# Fitting a minibinder to a nucleoside diphosphate kinase regulator

A glycine lies exposed on a helix of the nucleoside diphosphate kinase regulator from Hypericibacter, leaving its backbone open to a partner. A 72-residue minibinder covers this spot and its surroundings with two helices.

Target: MGPIESPKPLPRIRIEKRDYEQLDLLVGSAAKHQNGEVLDYLVGELIRAEIVEDGGLPVSVVGMGSRVRFRDEGSGAVRIVTLVFPAEKSRHPDGVSILTPVGAALIGLSEGQSIAYRGADARTRRITVTRVWPRG

Starting binder: MSRRERRERRERLLRIIEIAAPTMIKRMPQEVKEMREANGNGTLTPEQIEYLAEMARKYAEYLIPKLERLLQ

Predicted starting complex, target first:
């Protein structure tokens, strides 16, 4: 086993109170039909998040409905998505559901922050948020 | 609220708790291991200890209100 590299700390994330309340309800509803790694991950993020009052989330922080540009640090690929609840996905051609690995990883990140997450293919990926647009 | 709706709300809270309670058991030991390895042998710095205390508090702050609602 080689030397242990210093791990990057998980970024502190912020979630607006109304999003937090809706996501908490979503977890409970989604768990009725399935248990899964994404729900486990999302709950961990909800627990560690700083909850900010409604209207207090900076525009540079990813919230539900935000349009987000991010870079996959392994491949260099850049994506622009809109972070949505599952029921809204059909209304957004570029929508990514919060109940996907990348969706759950994005919530609460600020521009410039990076996070590692486990993709659907079980590979660890690292992404960096490079820009956030306010929701519509 | 009907008796059916109250039961469904309680079941939803229980499902959330079932997901949340093991999350600390999964995450915190790995975080401690990584912190010790980053220090080269296994002691934690005061800042690392404060972080772990903050996370333990956040887990409690998430779970306690849900448990209290189940008593209602």
């Amino acid at each position: 086993m080689g030397p242990i590299e210093s791990p990057k700390p998980l970024p502190r994330i912020r979630i607006e109170k109304r999003d937090y309340e809706q996501l908490d309800l979503l977890v409970g509803s989604a768990a009725k039909h399935q248990n899964g790694e994404v729900l486990d991950y999302l709950v961990g993020e909800l627990i560690r998040a700083e909850i900010v009052e409604d209207g207090g989330l900076p525009v540079s922080v990813v919230g539900m409905g935000s349009r987000v540009r991010f870079r996959d640090e392994g491949s260099g690929a850049v994506r622009i998505v809109t972070l949505v609840f599952p029921a809204e996905k059909s209304r957004h051609p570029d929508g990514v559901s919060i109940l996907t690995p990348v969706g759950a990883a994005l919530i609460g990140l600020s521009e410039g922050q990076s996070i590692a997450y486990r993709g659907a293919d079980a590979r660890t990926r690292r992404i960096t948020v490079t820009r956030v647009w306010p929701r519509g | 609220m009907s008796r059916r709706e109250r039961r469904e709300r309680r079941e939803r809270l229980l499902r959330i708790i079932e997901i949340a309670a093991p999350t600390m058991i999964k995450r915190m030991p790995q975080e401690v291991k990584e912190m010790r390895e980053a220090n080269g042998n296994g002691t934690l710095t005061p800042e690392q200890i404060e972080y772990l205390a903050e996370m333990a508090r956040k887990y409690a702050e998430y779970l306690i209100p849900k448990l209290e609602r189940l008593l209602q």

All structures here are predicted, and every effect comes from a computed assessment of the interface, not from measurement. Each candidate is built from the running best and compared with it. Residues belong to the binder unless marked as the target's.

## The target's helices and N-terminal loop

Problem. Glu31 grazes target Leu10, while Tyr62 lies against target Tyr20, Asp24 and Ile47, hydrogen bonding to the aspartate. What follows from Glu31 to Tyr with Tyr62 to Phe?

Solution. Predicted affinity increases, and this becomes the running best. Tyr31 rests on target Pro9. Phe62 gives up the hydrogen bond and meets target Tyr20, Val43 and Ile47, and Thr23 also reaches that isoleucine. Both rings plausibly suit these nonpolar surfaces, though their contributions are not separated here.

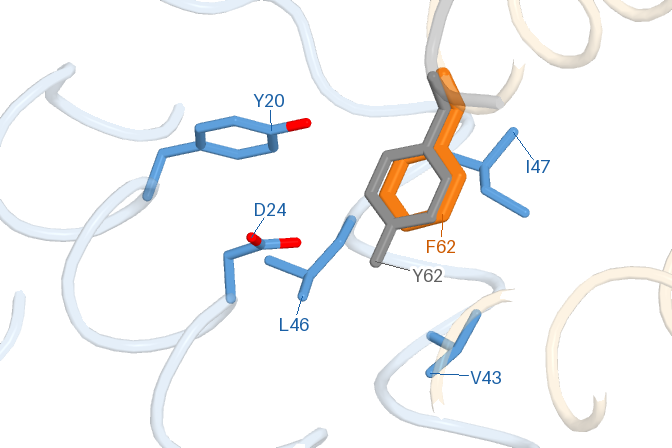
Tyr62 to Phe near target Tyr20, Asp24, Val43 and Ile47, with the old side chain gray, the new one orange and the target blue. Each close-up shows one of several predicted models, with close polar atoms joined by dashes; the discussion ignores those that don't recur across predictions.

Problem. Tyr51 covers target Lys8 and Pro9. Lys58 leans on target Ile47 and Arg48 and hydrogen bonds to the backbone of target Ala49. What if both become Leu?

Solution. The candidate ranks far worse and cannot be placed reliably on the target. Leucine offers neither a ring nor a side-chain hydrogen bond, and either loss could matter.

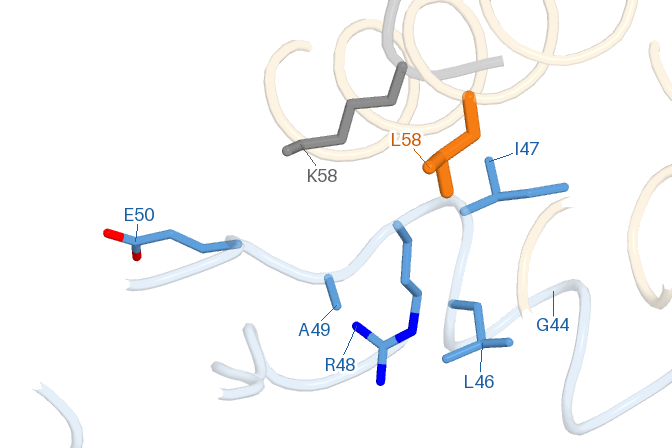
Lys58 to Leu, overlaid on the earlier design's pose, near target Ile47, Arg48 and Ala49.

Problem. Arg15 hydrogen bonds to the backbone of target Gly28 and touches target Ala31 and Lys32; Glu34 brushes target Pro9. How does Arg15 to Phe with Glu34 to Ala fare?

Solution. Predicted affinity decreases sharply. Phe15 contacts target Ala31 and Leu39, and Ala34 skims target Pro7. The lost bond to the exposed backbone is a likely cause, although Ala34 may contribute.

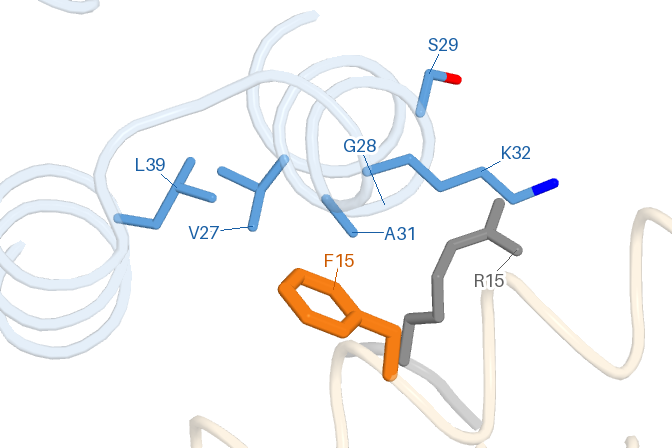
Arg15 to Phe near target Gly28, Ala31, Lys32 and Leu39.

Problem. Gln48 sits on target Pro7, and Tyr51 on target Lys8 and Pro9. What happens with Gln48 to Glu and Tyr51 to Asp?

Solution. This pair ranks worse. Neither new residue keeps a steady contact, probably because carboxylates prefer water to proline rings.

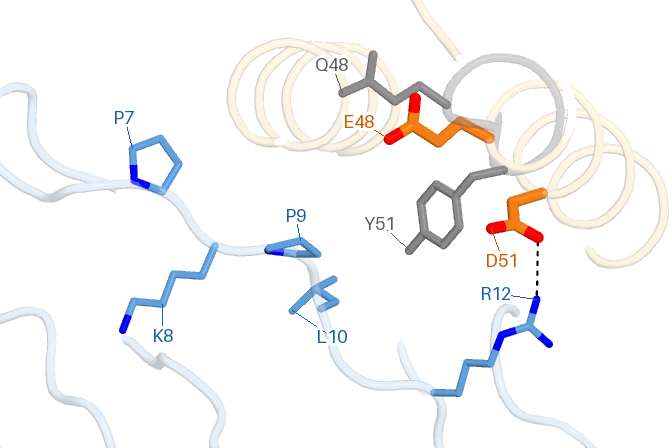
Gln48 to Glu and Tyr51 to Asp near target Pro7, Lys8 and Pro9.

Problem. Tyr31 rests on target Pro9. What does Tyr31 to Leu do on its own?

Solution. Predicted affinity decreases. Leu31 has no lasting hold on the target, and Thr23 leaves target Ile47. Hydrophobicity alone seems insufficient; tyrosine's reach and flat face may be what suit this loop.

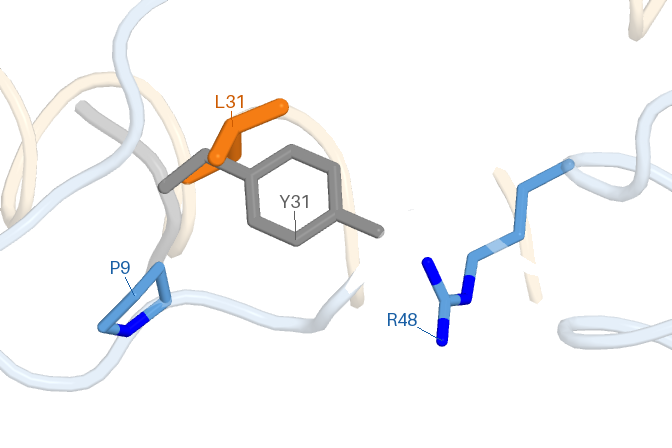
Tyr31 to Leu near target Pro9 and Arg48.

## Around target Asp40 and Val43

Problem. Pro22, in the first helix, has no steady target contact. What is the effect of Pro22 to Arg?

Solution. The candidate ranks better and becomes the running best. Arg22 forms a salt bridge with target Asp40, while Ile19 touches that aspartate and Thr23 hydrogen bonds to its backbone. Ile16 loses target Asp24, and Thr23 loses target Ile47. Charge pairing probably helps, as may removing a proline from a helix.

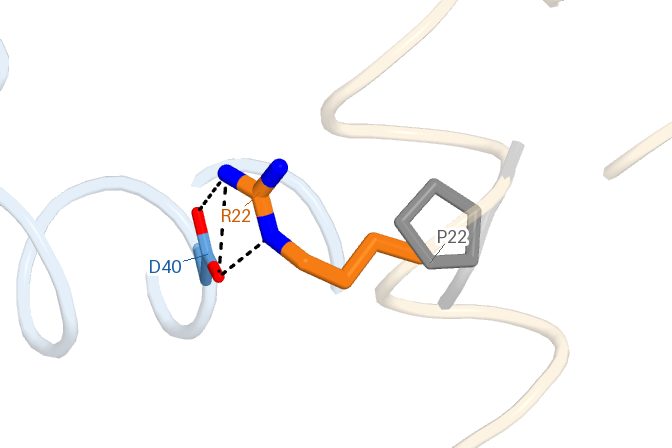
Pro22 to Arg beside target Asp40.

Problem. Ala20 only grazes target Val43 and Ile47, and Glu54 now has no steady partner. What about Ala20 to Val with Glu54 to Ala?

Solution. The ranking holds about level, and neither is kept. Val20 settles against target Ile47 and Ala54 makes no steady contact. Ile16 gains target Ala31 while Arg12 loses target Gly28, so small changes may cancel.

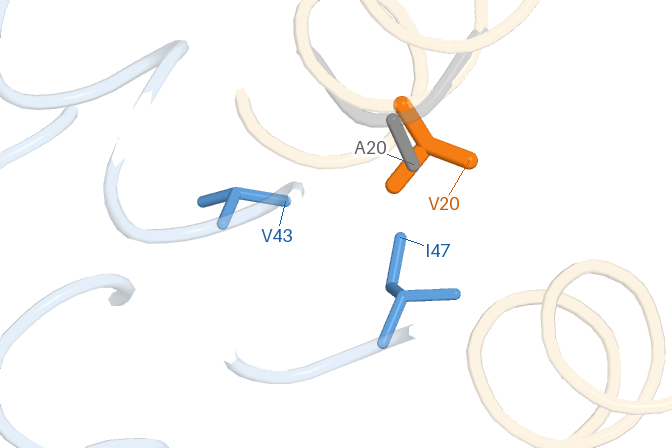
Ala20 to Val near target Val43 and Ile47.

Problem. Ile19 contacts target Leu39, Asp40 and Val43, and Phe62 covers target Val43 and Ile47. How do Ile19 to Val and Phe62 to Glu compare?

Solution. Together they rank worse. Val19 touches target Val27 and Val43. Glu62 hydrogen bonds to target Tyr20 and still meets target Ile47, but lies close to target Asp24. Repulsion and the lost ring are plausible causes, though the valine's share is unknown.

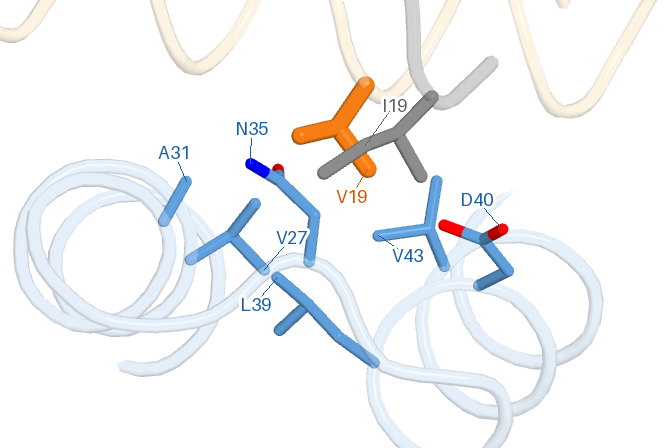
Ile19 to Val near target Val27, Leu39, Asp40 and Val43.

## The Gly28 helix and neighboring surfaces

Problem. Ile16 rests on target Gly28, and Tyr51 now lies on target Pro7. What comes of Ile16 to Leu with Tyr51 to Trp?

Solution. Predicted affinity increases, and both replacements enter the running best. Leu16 spans target Asp24, Val27 and Gly28, while Trp51 stays on target Pro7. Arg12 gains target Leu25, and Ile19 loses target Leu39. Leucine may fit the flat helical surface better, and the larger ring may cover more proline; neither is tested alone.

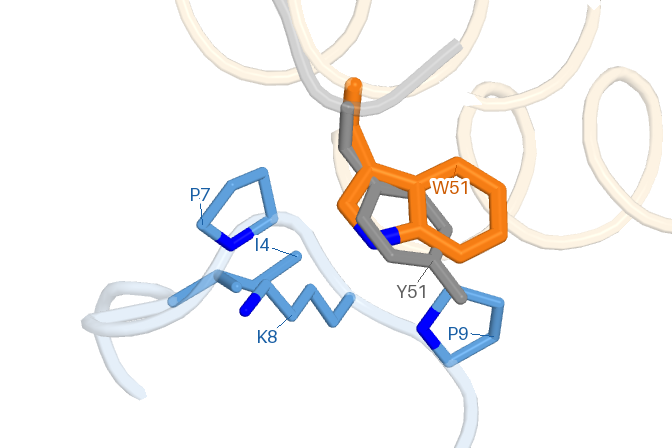
Tyr51 to Trp near target Pro7, Lys8 and Pro9.

Problem. Ile19 touches target Asp40 and Val43, while Gln48 now lacks a steady contact. What results from Ile19 to Phe with Gln48 to Met?

Solution. It ranks far worse. Phe19 adds contacts with target Val27 and Leu39, and Met48 just brushes target Pro7. The contacts do not explain the drop, though a bulky ring might crowd the helices.

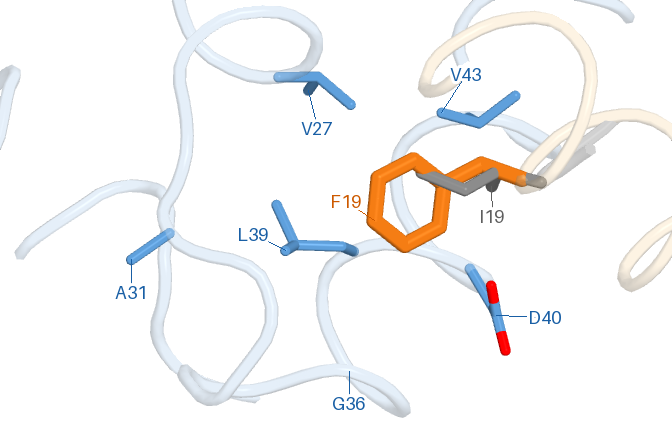
Ile19 to Phe near target Val27, Leu39, Asp40 and Val43.

Problem. Arg12 lies across target Leu25 and Gly28, and Glu47 has no steady partner. How does Arg12 to Asp with Glu47 to Ile do?

Solution. Predicted affinity decreases. Asp12 keeps only the glycine contact, and Ile47 finds no partner. Aspartate may be too short, or poorly suited to a helix carrying target Asp24, but the other replacement could also matter.

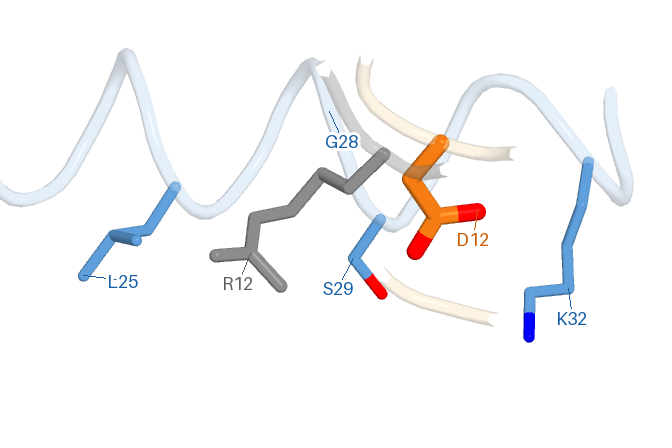
Arg12 to Asp near target Leu25, Gly28 and Lys32.

Problem. Met35 sits against target Pro7. What does Met35 to Phe bring?

Solution. Predicted affinity is essentially unchanged, so methionine stays. Phe35 touches the same proline, suggesting that either nonpolar side chain serves.

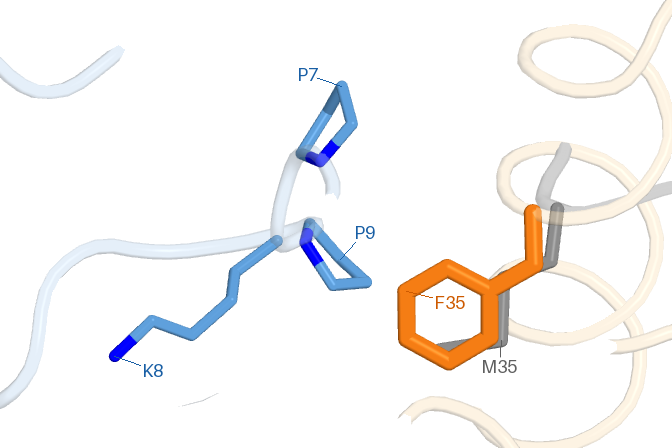
Met35 to Phe near target Pro7, Lys8 and Pro9.

Problem. Arg12 still covers target Leu25 and Gly28. What is the result of Arg12 to His alone?

Solution. The candidate ranks worse. His12 keeps both neighbors, but Leu16 loses target Asp24, Trp51 loses target Pro7 and Phe62 loses target Val43. Arginine's length or charge may help seat the whole binder, consistent with the aspartate result.

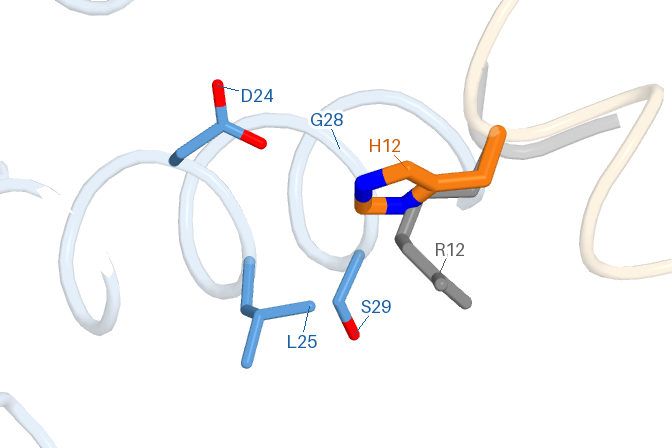
Arg12 to His near target Asp24, Leu25 and Gly28.

## The center and rim of the site

Problem. Ile19 meets target Asp40 and Val43, whereas Ile25 has no steady contact. What if both become Ala?

Solution. There is little change in ranking, and the running best stands. Ala19 retains target Val43, and Ala25 stays clear. Arg15 loses target Lys32 and Leu16 loses target Asp24, with no evident net cost. Position 19 apparently needs little bulk, which points toward Glu62 in the earlier valine candidate.

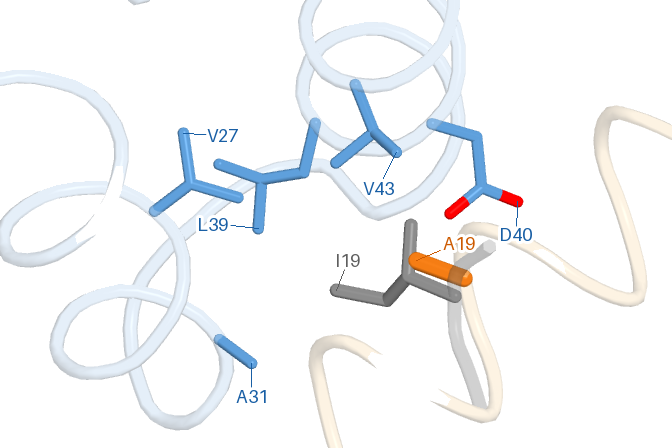
Ile19 to Ala near target Leu39, Asp40 and Val43.

Problem. Arg22 forms a salt bridge with target Asp40, and Lys66 with target Asp24. What follows from Arg22 to Ile with Lys66 to His?

Solution. Predicted affinity decreases steeply. Ile22 loses touch with the target, and His66 offers only a hydrogen bond to target Asp24. Trp51 also leaves target Pro7, and Phe62 leaves target Val43. The lost charge pairs are the likely cause, in unknown proportions.

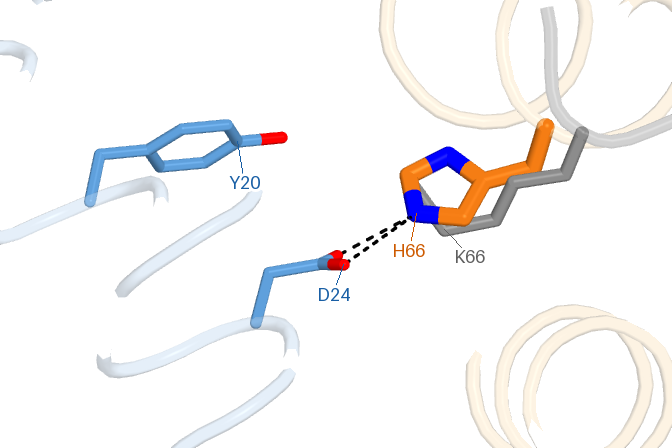
Lys66 to His near target Tyr20 and Asp24.

Problem. Ala38, initially against target Pro7, now has no steady contact. What does Ala38 to Ser do?

Solution. It ranks about the same and is not kept. Ser38 also stays clear of the target, so its hydroxyl probably has little to do.

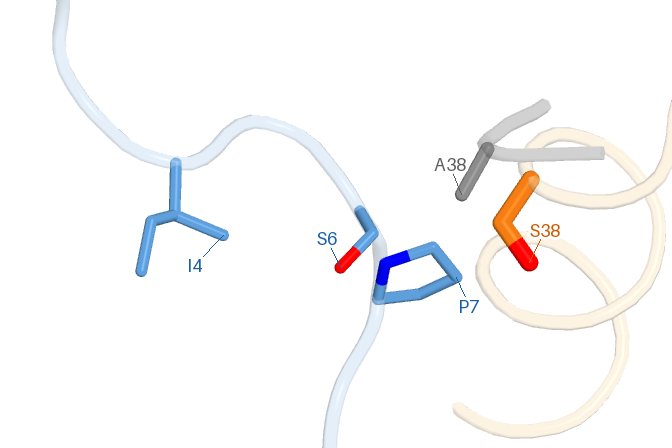
Ala38 to Ser near target Ile4, Ser6 and Pro7.

## What the target wants

The best design carries Ile16 to Leu, Pro22 to Arg, Glu31 to Tyr, Tyr51 to Trp and Tyr62 to Phe. It ranks far better than the start, with a confidently predicted interface.

Final binder: MSRRERRERRERLLRLIEIAARTMIKRMPQYVKEMREANGNGTLTPEQIEWLAEMARKYAEFLIPKLERLLQ

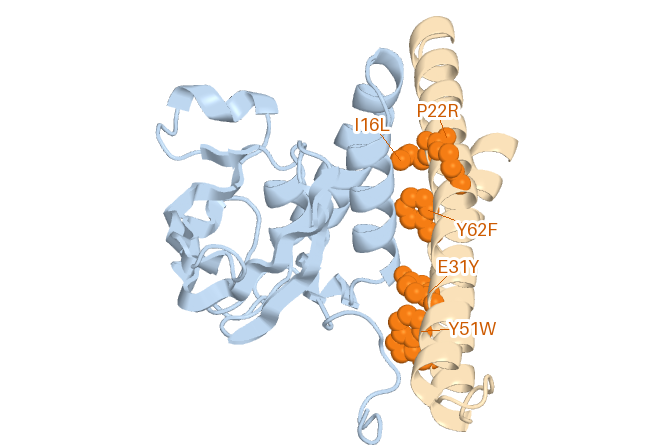
The final complex, with the target pale blue, the binder pale orange and side chains that differ from the start shown as orange spheres.

The predictions favor positive side chains opposite the target's aspartates: Arg22 for Asp40 and Lys66 for Asp24. Around target Gly28, they favor a long Arg12, a nonpolar Leu16 and a backbone hydrogen bond from Arg15. Lys58 similarly bonds to the backbone of target Ala49. Thr23 and Arg27 supply further polar contacts, though neither is varied.

Aromatic rings suit the nonpolar surfaces: Phe62 on target Val43 and Ile47, Trp51 on target Pro7, and Tyr31 on the same loop, finally against target Leu10. Position 35 accepts Met or Phe, and position 19 accepts Ile or Ala.

The predictions disfavor Leu31 and His12 individually. From paired replacements, and so less certainly, they argue against acids at 12, 48, 51 or 62, a bulky ring at 19, and trading salt bridges or backbone hydrogen bonds for hydrophobic side chains.